User: The target is a DUF3467 domain-containing protein from Thermoprotei.

Target sequence: MAECKVYRNMDVKRVVAFIPEGHKHVRILVEFSDSIIVLQEATVNSILRAYINVSFHPLRKACELILTKLTERKKDYAEYQHIESDRDEDEIIKDVMAICGADSG

Starting nanobody, numbered sequentially along the chain: QVQLQESGGGLVQAGGSLRLSCTTSGLTSSILGVSWFRQAPGEEREFVGAINRFVDITDYADSVKGRFTISRDNAKNTFYLQMNSLKTEDTAVYYCAAKAPSPSNPYERILYWGQGTQVTVSS

In silico complex, binder last:
């Protein structure tokens, strides 16, 4: 299981959306105080989906998307997709809090 | 910042249908979805359903599944609650609500409410 690292707002130096030369799809670069990551468009879409699924709904507290291999590949669909889990929200929150503890805002 | 106004309430016989509208105005670009609640006299406000603004994702309370449908018209900044097969138990004041940034703290999202519209279902 990966270690939890918490970045506070001040530790995020730069966020850049870009389309690399010769490519068609957007990437997001996030520059932290100690590292830089680049996220591909499918991951960015998953982050947005999870955020919106919680934020648009007055009663939702969590949304968990799980990387899942599709058993039947449709035209124009990726082999792997982030699929929303059916786990209970309180279980999801408890799990995340056990991993990251001090998730202060 | 964000204002919501319900309309379309009224008196209807059991088994009938009614469509409520929720018109949003102000800083509507900050709205990610709309929800409907209802409150009968002497009762707590009850969740009815919600709709995602960007994709066709809805959620409904068990008590209204199959009878109520939420839809949207983004061009008109308007959301609809179609109520079919109405029962006397559906009698309530209906509210629409949306989360949007707080006027005093733009990093905090709070739930804004409409004024409510009365729906009365007679037997």
């Amino acid at each position: 299981m990966a270690e939890c690292k918490v970045y506070r707002n001040m530790d995020v130096k730069r966020v850049v959306a870009f389309i690399p030369e010769g490519h068609k799809h957007v990437r997001i670069l996030v520059e932290f105080s100690d590292s830089i990551i680049v996220l591909q468009e499918a991951t960015v879409n998953s982050i947005l989906r999870a955020y919106i699924n919680v934020s648009f709904h007055p009663l939702r507290k969590a949304c968990e998307l799980i990387l899942t291999k599709l058993t039947e590949r449709k035209k124009d669909y990726a082999e792997y997709q982030h699929i929303e889990s059916d786990r209970d929200e309180d279980e999801i929150i408890k799990d995340v809090m056990a991993i990251c503890g001090a998730d202060s805002g | 910042q964000v204002q919501l106004q319900e309309s379309g309430g009224g008196l209807v016989q059991a088994g009938g249908s009614l469509r409520l509208s929720c018109t949003t105005s102000g800083l509507t670009s900050s709205i990610l979805g709309v929800s409907w609640f209802r409150q009968a006299p002497g009762e707590e406000r009850e969740f009815v359903g919600a709709i995602n603004r960007f994709v066709d994702i809805t959620d409904y309370a068990d008590s209204v599944k199959g009878r109520f449908t939420i839809s949207r018209d983004n061009a008109k900044n308007t959301f609809y609650l179609q109520m079919n097969s109405l029962k006397t138990e559906d009698t309530a004041v209906y509210y629409c609500a949306a989360k949007a940034p707080s006027p005093s703290n733009p990093y905090e999202r709070i739930l804004y409410w409409g004024q409510g519209t009365q729906v009365t279902v007679s037997s």

Reply: All structures and outcomes here are computed predictions, untested by experiment.

User: What does the nanobody substitution V55Y do in CDR2?

Reply: The predicted effect is neutral. Neither version settles into a reliable pose, so there are no contacts to compare, and the starting design remains the incumbent.

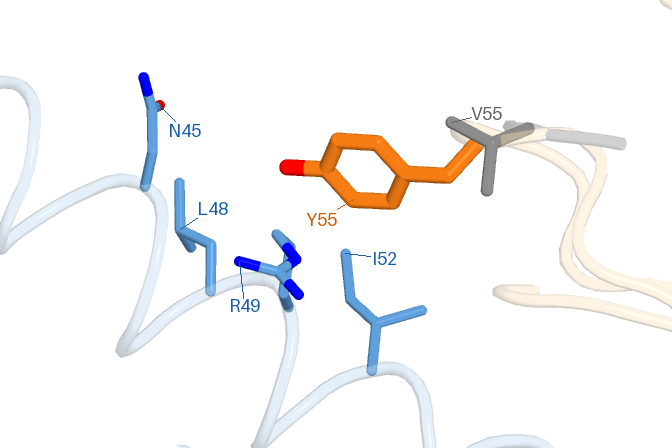
V55Y near target N45, L48, R49 and I52, with the old side chain gray, the new one orange and target residues blue. Throughout, dashed lines are the polar contacts of just the one model drawn; the discussion ignores those that don't recur across predictions.

User: And N52S, in the same loop?

Reply: It is predicted to bind more tightly and becomes the incumbent. A credible pose appears, with S52 against target F56. The shorter side chain may let CDR2 approach that ring.

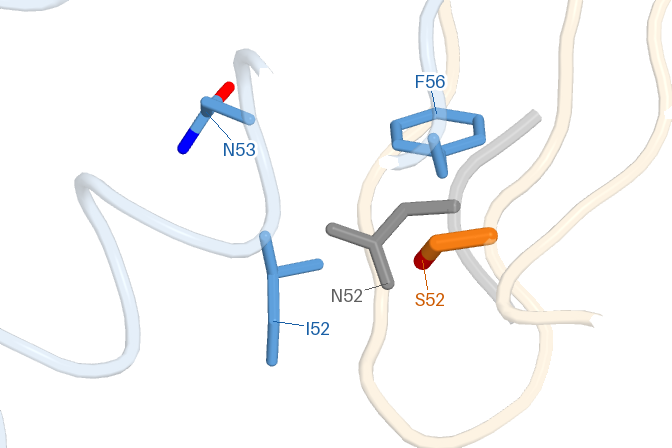
N52S near target I52, N53 and F56.

User: What about S52K?

Reply: That is a large predicted loss. The pose that put serine against target F56 is no longer dependable, perhaps because a long, charged lysine cannot fit there. S52 stays.

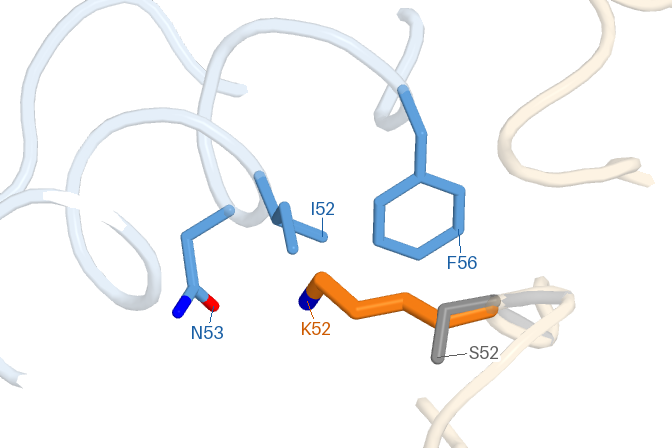
S52K laid onto the earlier pose, near target I52, N53 and F56.

User: Suppose the next step combines V34L, S52G and K99R.

Reply: It scores far below the incumbent, with no reliable pose. Previously V34 in CDR1 grazed target F56 and S52 rested on it. K99 in CDR3 also touched that ring and hydrogen-bonded to the backbone of target V54 and H57. No single substitution can be blamed.

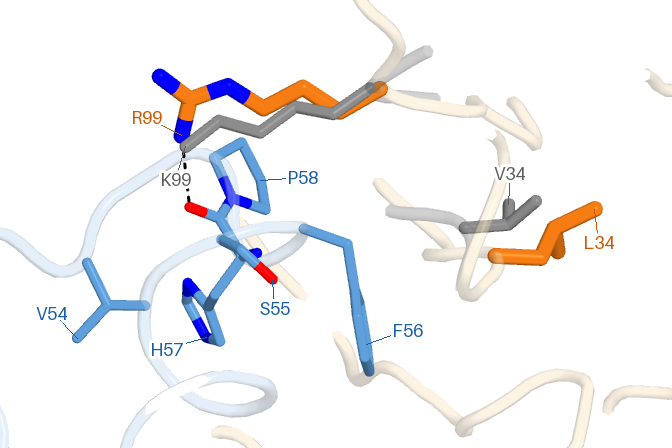
K99R and V34L near target V54, S55, F56, H57 and P58.

User: How does L32I fare in CDR1?

Reply: It scores level with the incumbent, so L32 stays. Leucine touches target Y51, and isoleucine adds I52, S55 and F56. Nanobody Y107 also reaches target N9, but K99 loses its bond to the V54 backbone, so the changes may cancel.

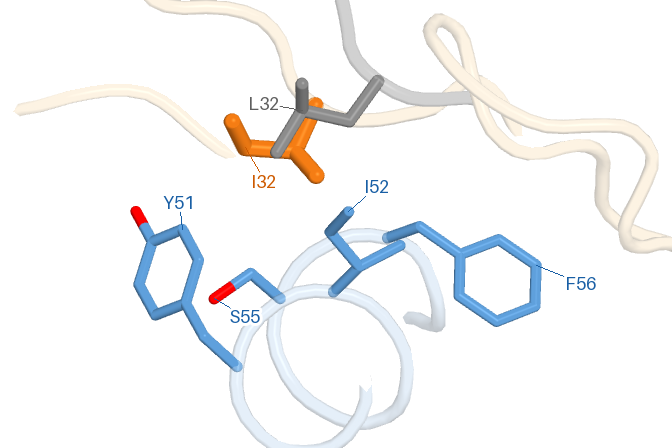
L32I near target Y51, I52, S55 and F56.

User: What about G33D and S35I in CDR1, with R109W in CDR3?

Reply: The calculation strongly disfavors them, and no clear pose survives. G33 lay just within reach of target F56, S35 rested on P58, and R109 brushed Y51 and S55. Added bulk or a buried charge could be responsible, but the effects cannot be separated.

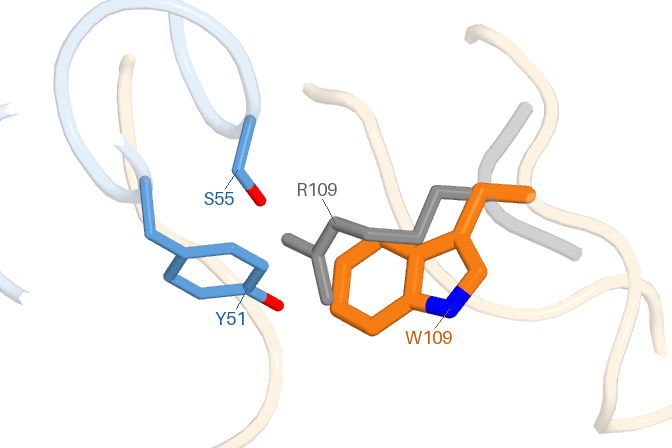
R109W laid onto the earlier pose, near target Y51 and S55.

User: What does V55L do?

Reply: It brings a predicted gain and is carried forward. Valine reaches only target I52, whereas leucine also covers L48 and R49, suggesting that a longer nonpolar side chain suits this face of the helix. Nanobody K99 also gains packing and a backbone hydrogen bond with target S55.

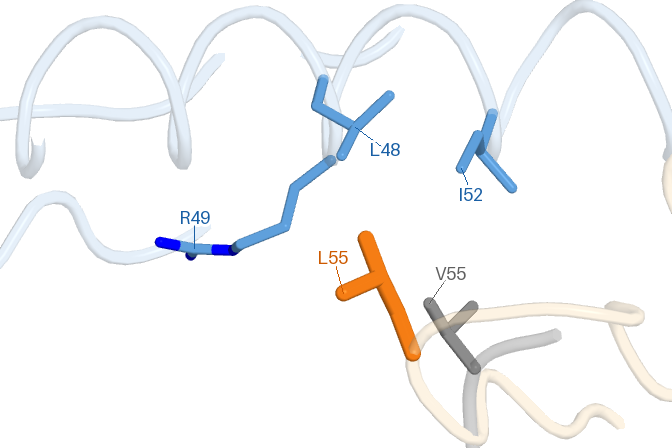
V55L near target L48, R49 and I52.

User: And A50Y in CDR2?

Reply: It is predicted to bind much more weakly, and the pose becomes uncertain. A50 sits directly against target F56, probably leaving no room for another ring.

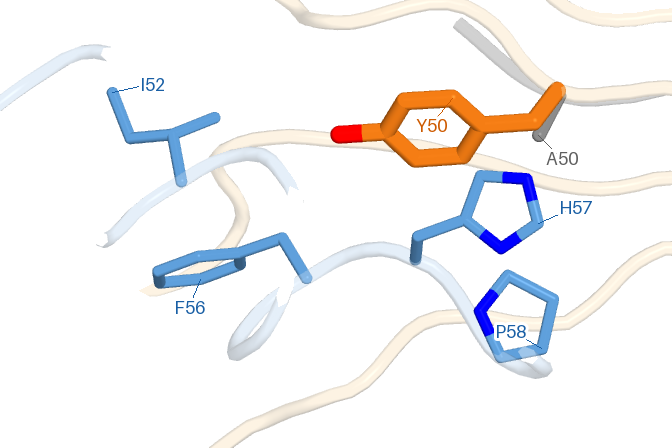
A50Y near target I52, F56, H57 and P58.

User: How do L32F, S35N and R109W do together?

Reply: The predicted effect is strongly negative, with no trustworthy pose. In the incumbent, L32 meets target Y51 and F56, S35 meets P58, and R109 skims S55. Both combinations containing R109W fare badly, but both also alter S35, so the cause stays open.

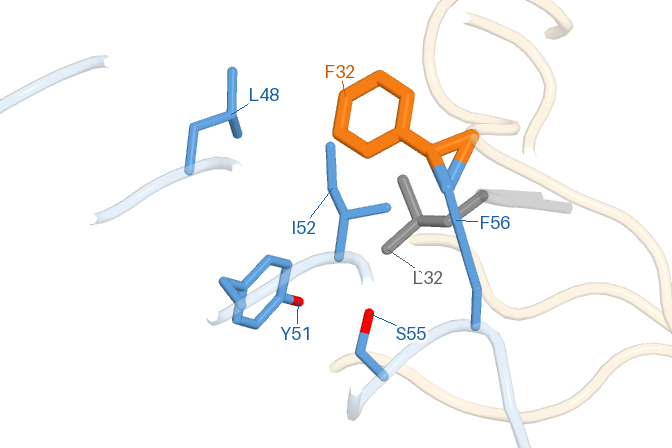
L32F near target L48, Y51, I52, S55 and F56.

User: And L32F alone?

Reply: It scores below the incumbent. Phenylalanine keeps target Y51 and F56 and adds I52 and S55. However, nanobody I57 leaves target I52 and N53, and K99 loses its bond to the S55 backbone. The ring may win local contact by displacing other loops.

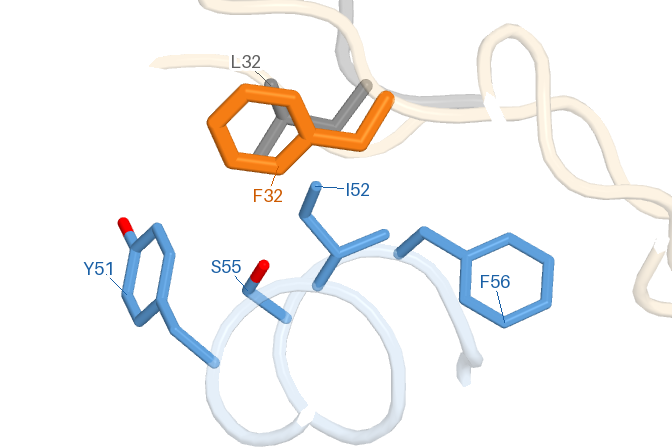
L32F near target Y51, I52, S55 and F56.

User: What about a polar residue there, L32N?

Reply: The predicted loss is large. Asparagine hydrogen-bonds to target S55 and retains F56 but gives up Y51. Although nanobody K99 picks up target P58, the same I57 and K99 contacts vanish as with phenylalanine. This patch seems to prefer a nonpolar partner.

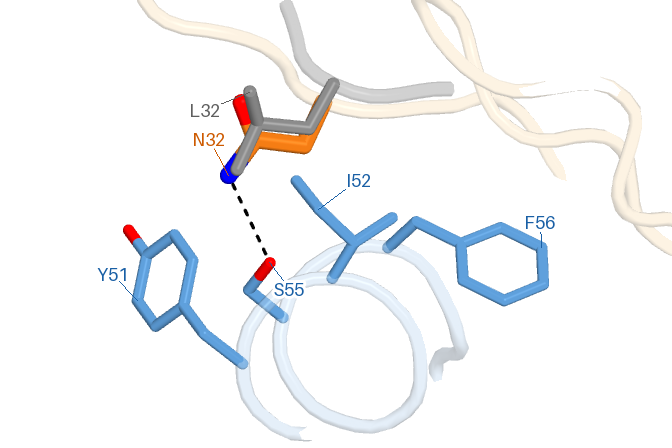
L32N near target Y51, I52, S55 and F56.

User: What does G33M do?

Reply: Predicted binding is about unchanged, so G33 stays. Glycine hardly reaches target F56, while methionine lies against F56 and H57. Nanobody I57 gains target R49, and R109 gains F56 and a hydrogen bond to Y51. In exchange, L32 leaves target Y51, and A50 and S52 leave F56, which looks like an even trade.

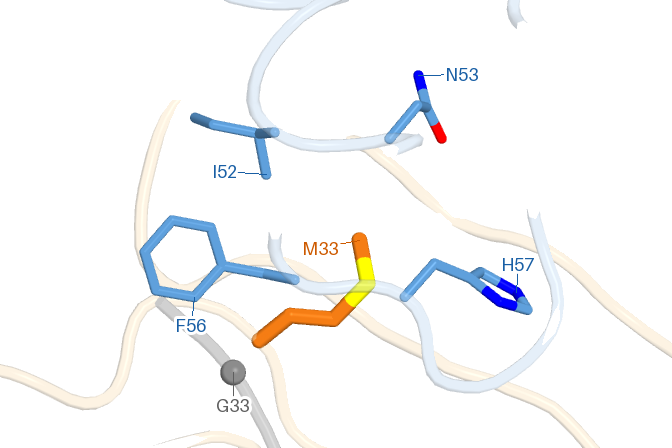
G33M near target I52, N53, F56 and H57.

User: What about A50I, I51W and I57F, all in CDR2?

Reply: They score far below the incumbent and leave no convincing pose. All three original residues bordered target F56, I51 only faintly, and I57 also touched I52 and N53. Enlarging them together may overcrowd the site.

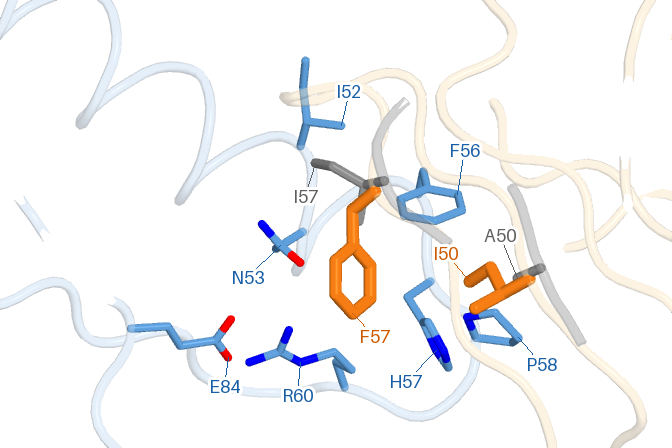
I57F and A50I laid onto the earlier pose, near target I52, N53, F56, H57, P58, R60 and E84.

User: And G33M with L55Y and I57D?

Reply: This step is favored by the calculation and becomes the incumbent. M33 covers target I52, F56 and H57. Y55 keeps leucine's contacts and adds packing and a hydrogen bond with target N45. D57 gives up target I52 and F56, keeps N53 and forms a salt bridge with R49, though the like-charged E84 is close.

Nanobody R109 now hydrogen-bonds to target Y51 and S55, L32 shifts from Y51 to I52, and A50 and S52 release F56. Since G33M alone was neutral, the CDR2 substitutions probably contribute, but neither is isolated in this background.

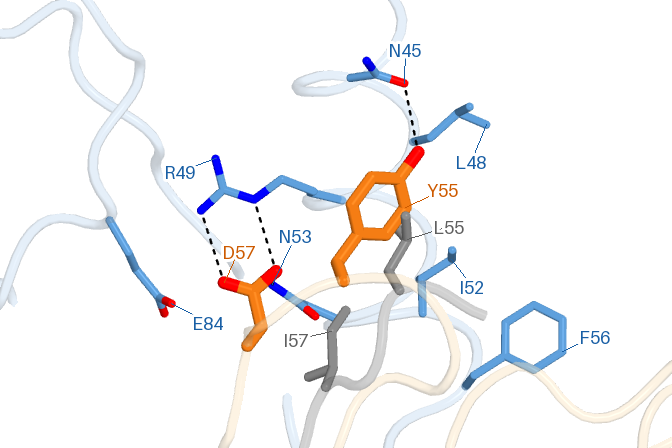
L55Y and I57D near target N45, L48, R49, I52, N53, F56 and E84.

User: How does L32F fare in this design?

Reply: Here it scores about the same, and L32 is kept. Either residue touches target I52 and F56, though with phenylalanine, nanobody K99 and R109 lose their hydrogen bonds to target S55. The contacts do not explain why the earlier penalty disappears.

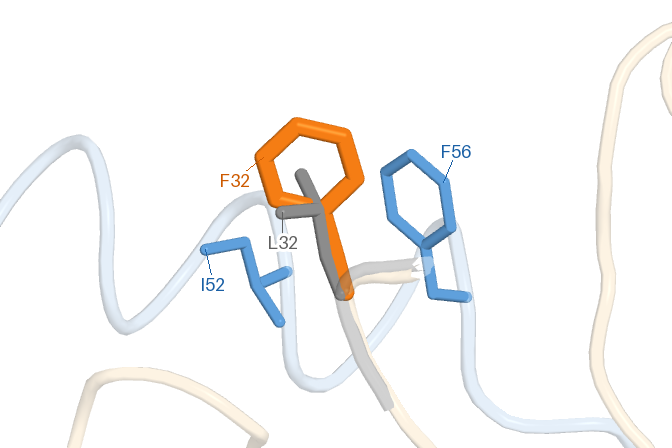
L32F near target I52 and F56.

User: What if L32F comes with D59S in CDR2 and R109Y?

Reply: That is predicted to bind far more weakly. F32 keeps leucine's partners, and S59 preserves the hydrogen bond to target H57. Y109 still touches target F56 but lacks arginine's bonds to Y51 and S55. Nanobody Y55 also loses target N45, and K99 loses its bond to the H57 backbone. With L32F alone neutral, suspicion falls on the other substitutions, separately or in combination.

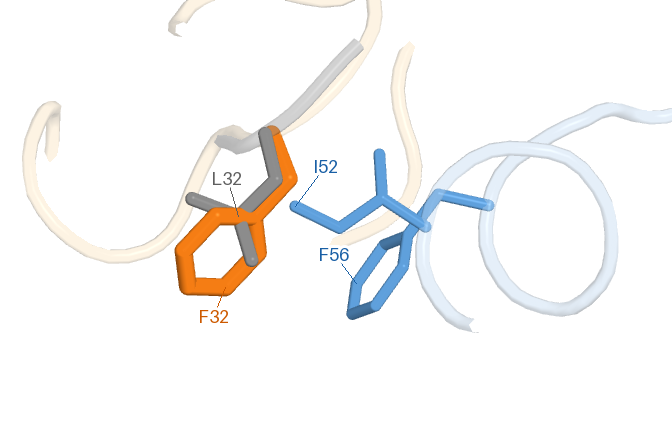
L32F near target I52 and F56.

User: And A100S in CDR3?

Reply: The predicted effect is negative. Neither residue makes lasting contact with the target, yet nanobody M33 loses target I52, Y55 loses its packing against N45, and K99 loses its bond to the S55 backbone. The effect is presumably indirect, perhaps through loop shape.

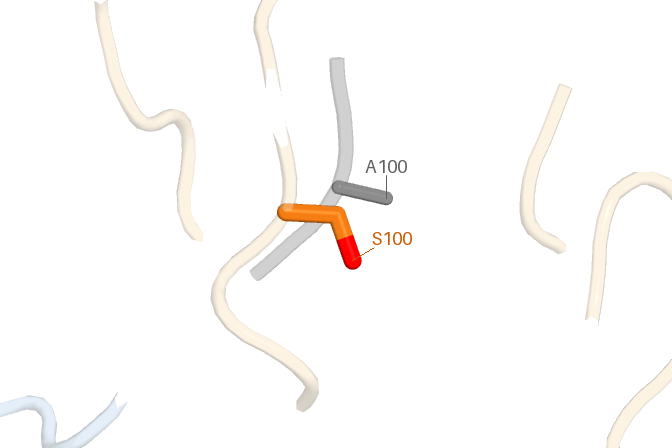
A100S, with no target residue close enough to be drawn.

User: Which design is best overall, and what does this target want?

Reply: The best carries G33M, N52S, V55Y and I57D. It scores far above the start, and its predicted interface is moderately confident.

Final sequence: QVQLQESGGGLVQAGGSLRLSCTTSGLTSSILMVSWFRQAPGEEREFVGAISRFYDDTDYADSVKGRFTISRDNAKNTFYLQMNSLKTEDTAVYYCAAKAPSPSNPYERILYWGQGTQVTVSS

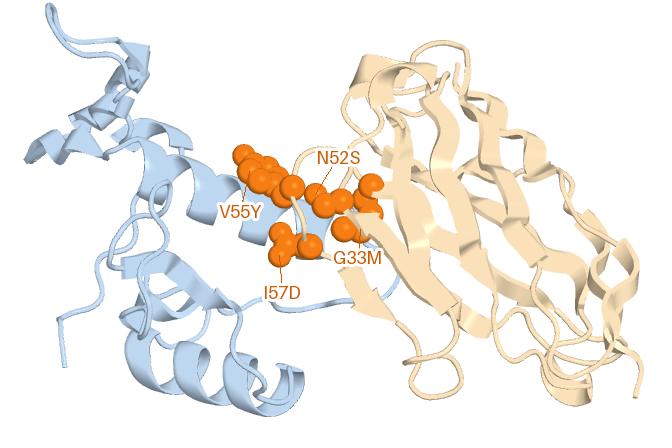
The final complex, with the target pale blue, the nanobody pale orange and side chains that differ from the start as orange spheres.

The predictions favor covering the target's helix from N45 to F56 and the loop after it. Target I52 and F56 take nonpolar side chains, here L32 and M33, while P58 rests against nanobody S35 and framework F37 and F47. Position 55 suits leucine or, in the final combination, tyrosine reaching target N45.

Polar contacts complete the predicted interface. Nanobody D57 pairs with target R49, D59 bonds to H57, K99 holds the backbone of S55 and H57, and R109 bonds to Y51 and S55.

The calculation favors small residues at nanobody positions 50 and 52, where tyrosine and lysine respectively cost the pose, and it disfavors asparagine at 32 and serine at 100. Replacing S35, K99 or R109 deserves caution, though that evidence comes only from combined substitutions. Extra contact at one position tends to bring no predicted gain when other loops lose theirs.